Designing a nanobody against the thioesterase THEM4

Our target is the acyl-coenzyme A thioesterase THEM4 from an unclassified Desulfotomaculum.

Here is its sequence: MEDRRNNLCIACSSSNPNGFHVEFKLQDNVCRAYFTAGENHQGRNGLMHGGLISTLLDEAMGQLLWSQNKIAVTAEMKISFSLPVSIGEKLLIEARETDSSRRLCKLSAAITLPDEKQAVTAEGKFLPAKLQ

And here is the starting nanobody, numbered sequentially along the chain: QVQLVESGGGLVQAEGSLRLSCLVSGDILSTSTVGWYRQAPGKQREFVARIGPFGVIEYADSVRGRFTISKDNSKKTLYLQMGSLQPEDTAVYYCRLANTRDYWGQGTQVTVSS

Every structure and outcome we discuss is a computed prediction, with no measured affinity behind it.

We begin with Arg96→Leu/Thr100→Leu in the nanobody's CDR3 loop, a pair predicted to diminish binding sharply. The binder's Arg96 forms a salt bridge with target Glu116 and a hydrogen bond to the backbone of target Asp115, while Thr100 only grazes the surface. With both leucines, the nanobody cannot be placed reliably. Losing the arginine is the likelier cause, though the pair doesn't isolate it.

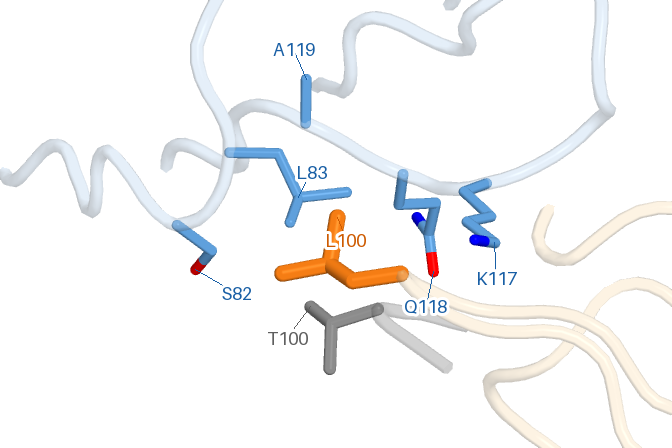
Thr100→Leu, laid onto the earlier pose near target Ser82, Leu83, Lys117 and Gln118, with the old side chain gray, the new one orange and the target blue. Here and below, any dashes link polar atoms that lie close in one sampled model; the discussion ignores those that don't recur across predictions.

Back on the starting design, Ala98→Phe in CDR3 is also predicted to diminish binding greatly. Alanine's methyl group rests against target Glu116, whereas the phenylalanine variant finds no convincing position. There is probably too little room for a ring.

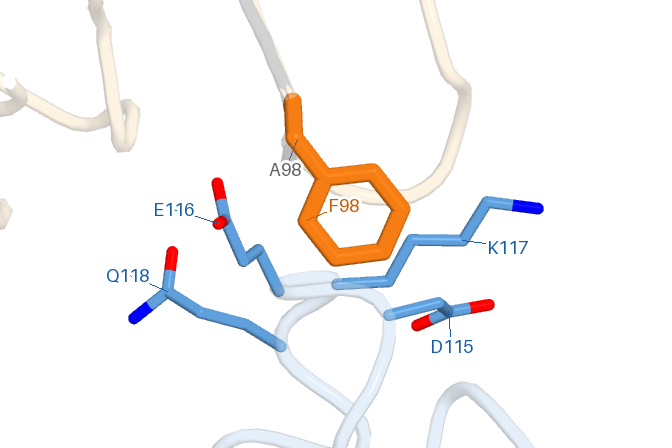
Ala98→Phe, superposed on the earlier pose beside target Asp115, Glu116, Lys117 and Gln118.

Now to CDR1, where Ser32→Gly is predicted to boost binding and gives us the best design so far. Neither residue touches the target consistently, and some packing is actually lost: binder Thr33 against target Glu116, binder Pro53 against target Gln118, and binder Phe54 against target Ala95. Glycine may let the loop relax, but the contacts don't explain the gain.

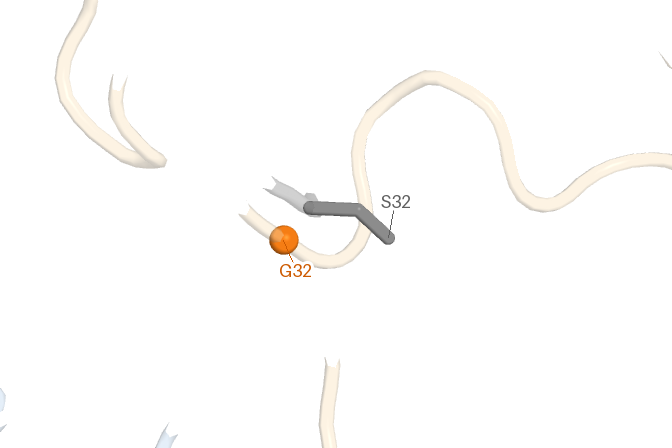
Ser32→Gly, with no target residue near enough to draw.

Adding Pro53→Leu/Arg101→Glu brings a further predicted boost, and we keep both. In CDR2, proline only brushes the target, while the longer leucine packs against target Gln118. The binder's Thr33 also settles against target Glu116 again, hydrogen bonding to its backbone and to target Gln118. Position 101, in CDR3, hardly meets target Lys117 before or after, though a negative charge may suit that neighbor better. Either replacement could be responsible.

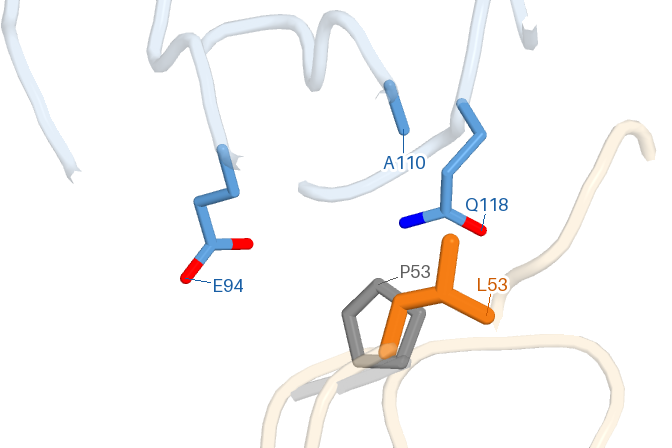
Pro53→Leu among target Glu94, Ala110 and Gln118.

With Phe54→Tyr in CDR2, predicted binding is essentially unchanged. Either ring lies across a patch of target strands formed by Val30, Glu94, Ala95, Arg96, Ser108, Ala109 and Ala110. Tyrosine adds a hydrogen bond to the backbone of target Ala109, which may only repay the cost of taking its hydroxyl out of water. Phenylalanine stays.

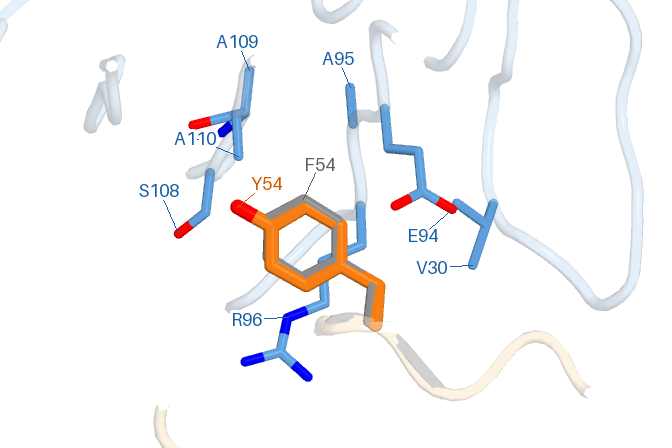
Phe54→Tyr against the target patch that includes Val30, Glu94, Arg96 and Ala109.

Arg50→Tyr, also in CDR2, is predicted to diminish binding severely. Tyrosine still leans on target Glu116, as arginine does, but the salt bridge is gone. This suggests that covering the glutamate is not enough, and that its charge needs a suitable partner.

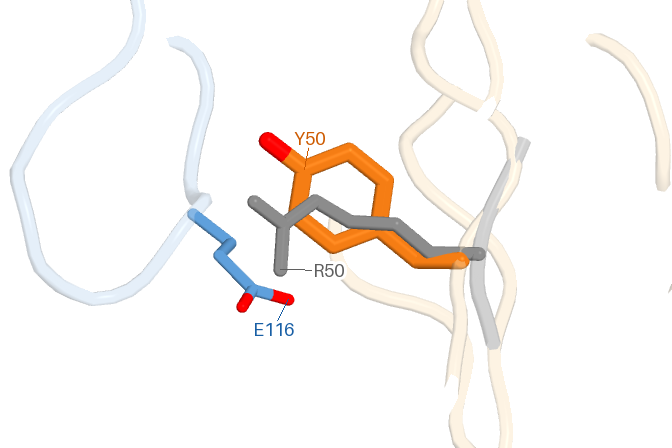
Arg50→Tyr beside target Glu116.

In CDR3, Thr100→Gln leaves predicted binding about where it is. Threonine skims the target, whereas glutamine reaches target Ser82 and hydrogen bonds to the backbone of target Gln118. Ordering a flexible side chain may cost as much as those contacts return, and threonine is retained.

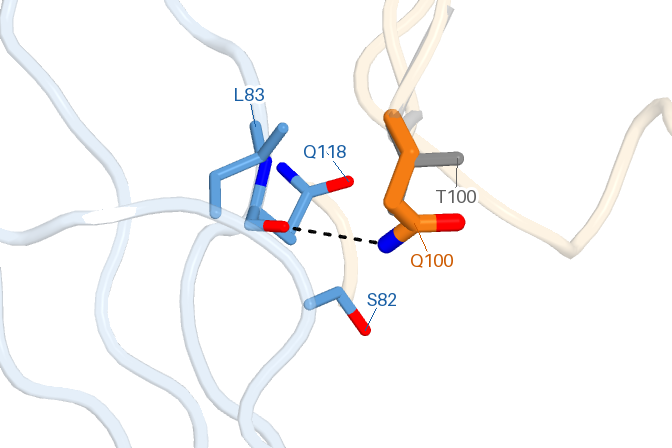
Thr100→Gln with target Ser82, Leu83 and Gln118.

Next comes Phe54→Val, which is predicted to diminish binding heavily. Valine still touches target Val30, Glu94 and Arg96, and its backbone gains a hydrogen bond to that arginine. But it no longer reaches target Ala95 or Ser108 through Ala110, and the binder's Thr33 loses its bond to the target Glu116 backbone. The patch seems to need the breadth of a ring.

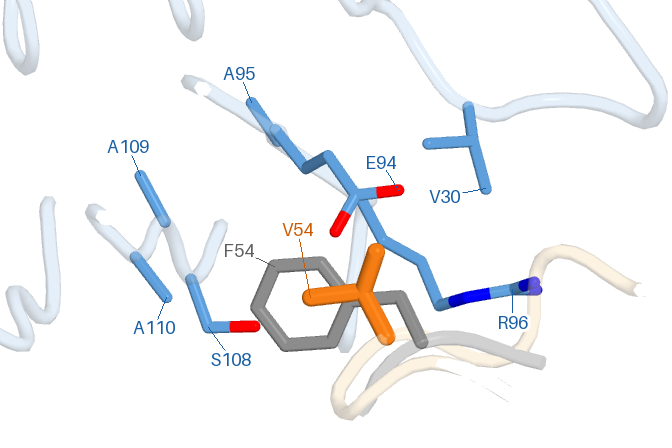
Phe54→Val with target Val30, Glu94 through Arg96, and Ser108 through Ala110.

The modest enlargement Ala98→Thr is predicted to diminish binding. Threonine touches target Lys117 as well as Glu116, yet the binder's Thr33 loses its packing on that glutamate and its hydrogen bond to the glutamate's backbone. Plausibly, a branched side chain here nudges the surfaces out of alignment.

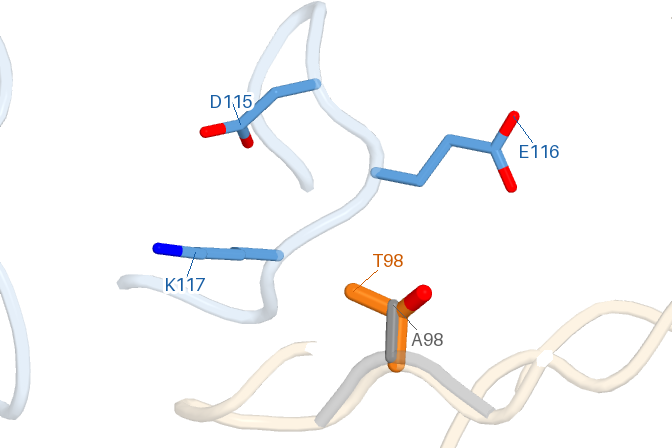
Ala98→Thr next to target Asp115, Glu116 and Lys117.

Together, Phe54→Thr/Ala98→Thr greatly diminish predicted binding. The variant gives up both the ring on the target strands and the methyl against target Glu116, and no dependable arrangement of the complex emerges. Ala98→Thr alone is less damaging, so removing the ring probably adds to the harm.

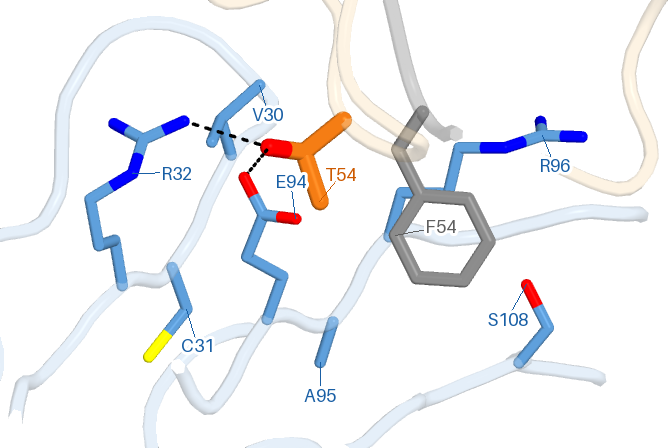
Phe54→Thr near target Val30, Arg32, Glu94 and Arg96.

Further along CDR2, Val56→Glu is predicted to diminish binding. Valine nestles against target Gln27, Val30 and Arg32. Glutamate keeps only the arginine, forming a salt bridge with it while the binder's Glu58 loses its own, and it approaches the like charge of target Glu94. Binder Phe54 also slips off target Ser108 and Ala110, although binder Thr100 gains contact with target Ser82. Repulsion and lost packing likely outweigh the gains.

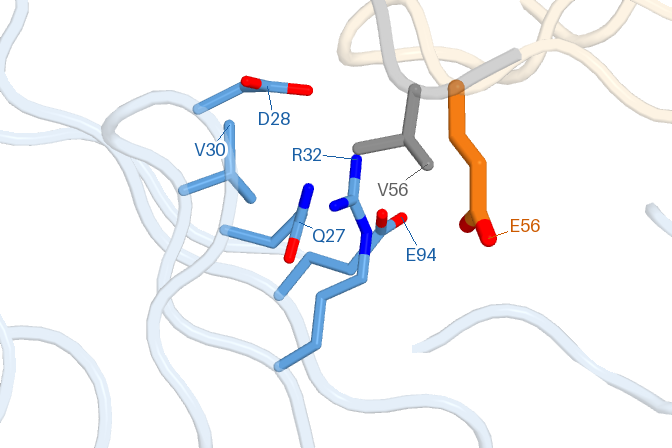
Val56→Glu amid target Gln27, Val30, Arg32 and Glu94.

For Ala98→Ile, the prediction is sharply diminished binding. Isoleucine contacts target Glu116 and Lys117, but the binder's Thr33 now lets go of both target Glu116 and Gln118. Seen alongside threonine and phenylalanine, this points to a size limit, with the bulkier side chains doing more damage.

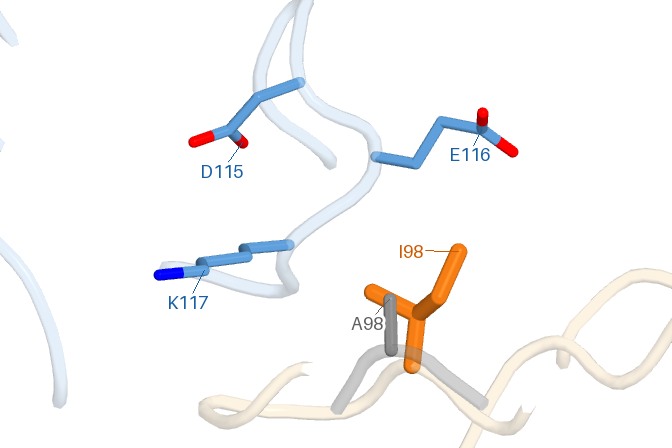
Ala98→Ile alongside target Asp115, Glu116 and Lys117.

The variant Gly32→Tyr/Arg50→Gly is predicted to diminish binding drastically. It puts a large ring where glycine scarcely reaches target Gln118, and removes a salt bridge to target Glu116. Its placement is too uncertain to read contacts from, and both replacements may contribute.

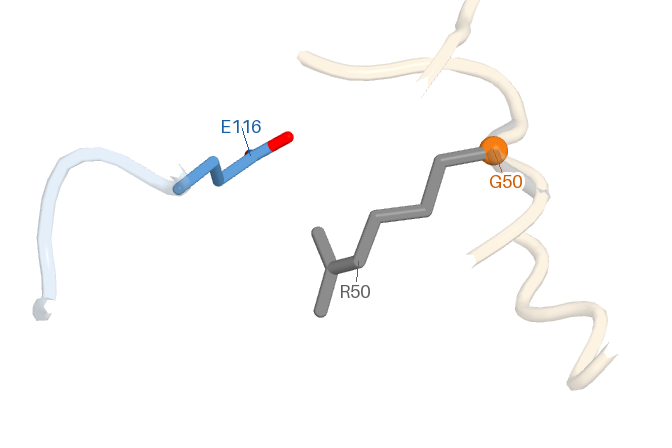
Arg50→Gly, overlaid on the earlier pose next to target Glu116.

Now consider Gly52→Tyr in CDR2, which is predicted to boost binding. Glycine makes no lasting contact, while tyrosine reaches target Leu92 on a strand. Covering that hydrophobic side chain probably explains the gain, which comes even though the binder's Glu58 loses its salt bridge with target Arg32. This variant becomes the best design so far.

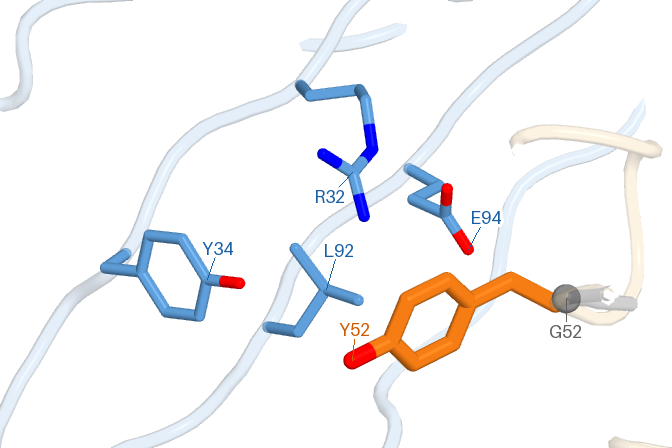
Gly52→Tyr with target Arg32, Tyr34, Leu92 and Glu94.

On that new background, Arg50→Thr diminishes predicted binding. Threonine offers target Glu116 a hydrogen bond in place of arginine's salt bridge and packing. A short, neutral partner appears to be an incomplete substitute, so arginine remains.

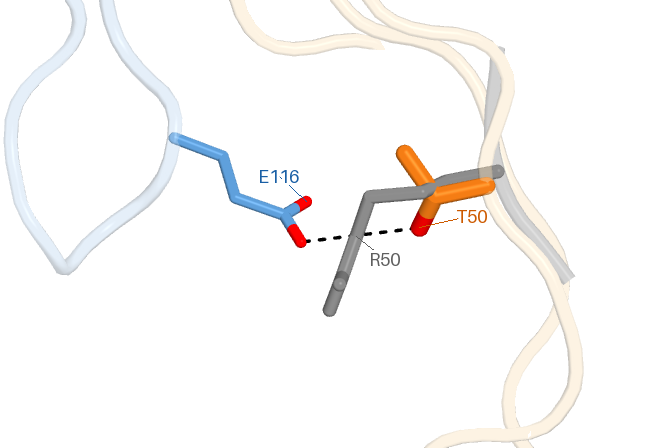
Arg50→Thr near target Glu116.

Thr33→Val/Phe54→Tyr makes little difference to predicted binding, and is not carried forward. Valine preserves the packing against target Glu116 but lacks the hydroxyl for bonding to that residue's backbone and to target Gln118. Tyrosine again bonds to the backbone of target Ala109. Threonine's bonds may be dispensable, or the two replacements may offset each other.

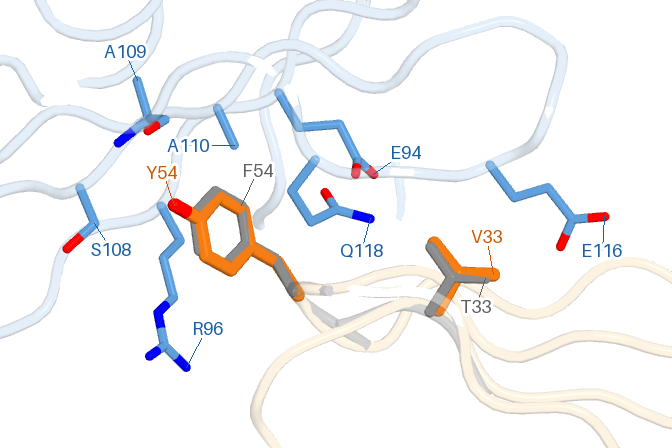
Thr33→Val/Phe54→Tyr with target residues including Glu94, Ala109, Glu116 and Gln118.

Binding is predicted to diminish with Val56→His. Histidine holds on to target Arg32 but gives up target Gln27 and Val30, and a new contact between binder Tyr52 and target Thr112 doesn't make up the difference. As with glutamate, a larger polar residue seems to fit less well than compact valine.

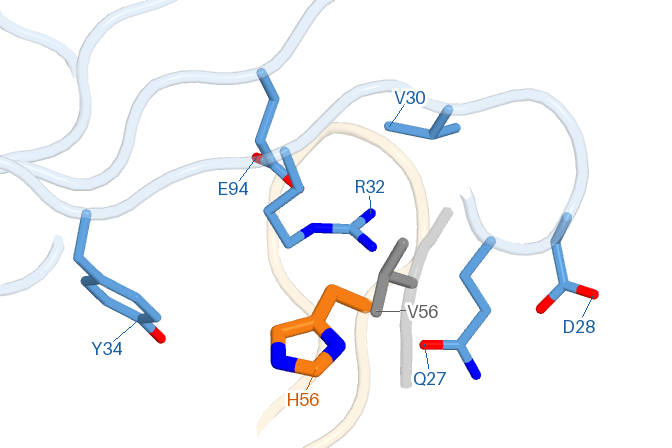
Val56→His among target Gln27, Val30, Arg32 and Tyr34.

Tyr52→Asp is likewise predicted to diminish binding. Aspartate trades the packing on target Leu92 for a salt bridge with target Arg32, and lands near the negative charge of target Glu94. The binder's Thr33 also loses its bond to the target Glu116 backbone. Once again, reaching this arginine with an acid appears to cost more than it earns.

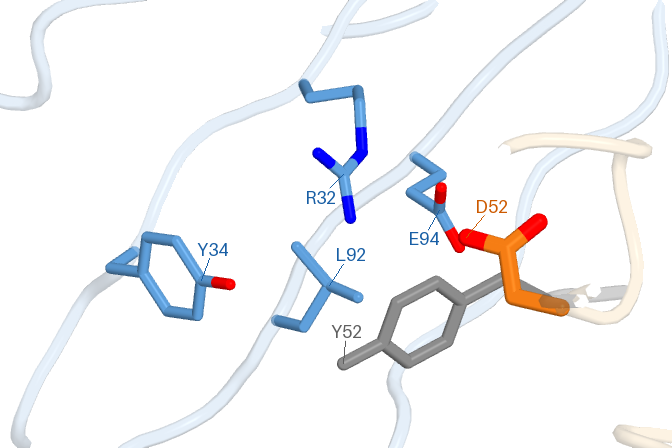
Tyr52→Asp beside target Arg32, Tyr34, Leu92 and Glu94.

The best design overall therefore carries Ser32→Gly/Gly52→Tyr/Pro53→Leu/Arg101→Glu. Together these replacements are predicted to boost binding greatly over the start, with a confidently modelled interface.

Here is its sequence: QVQLVESGGGLVQAEGSLRLSCLVSGDILSTGTVGWYRQAPGKQREFVARIYLFGVIEYADSVRGRFTISKDNSKKTLYLQMGSLQPEDTAVYYCRLANTEDYWGQGTQVTVSS

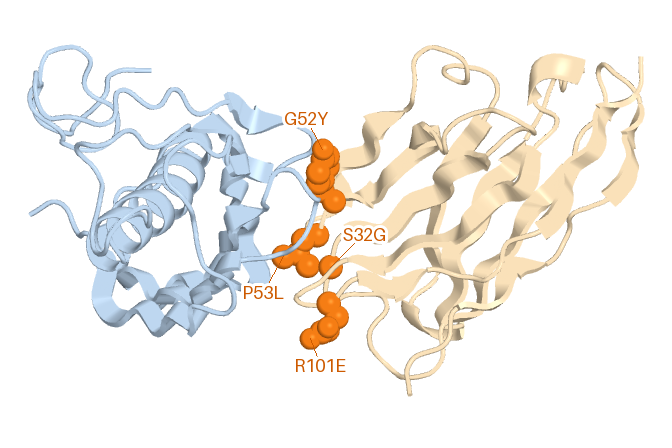
The whole final complex, with the target pale blue, the nanobody pale orange and the side chains that differ from the start as orange spheres.

So what does this target want from a binder? Around its Glu116 loop, the predictions favor positive charge and a close fit. The binder's Arg50 and Arg96 form salt bridges with that glutamate, and its framework Tyr37 adds a hydrogen bond. Binder position 98 is best left as small as alanine, apparently so that Thr33 can sit against the same loop. Alongside, binder Leu53 and the backbone of Asn99 engage target Gln118, and binder Asp102 rests on target Lys117. Glycine is favored at binder position 32, despite hardly touching the target.

On the target's strands, the predictions favor aromatic and hydrophobic side chains from CDR2: phenylalanine or tyrosine at 54 to span the patch between target Val30 and Ala110, tyrosine at 52 over target Leu92, and valine at 56 against target Gln27, Val30 and Arg32.

They argue against removing the binder's arginines around target Glu116, enlarging binder position 98, shrinking the ring at 54, or placing acids at 52 or 56, close to target Glu94. And they give little reward for an extra hydrogen bond at binder position 54 or 100, so judge each new contact together with what it may cost.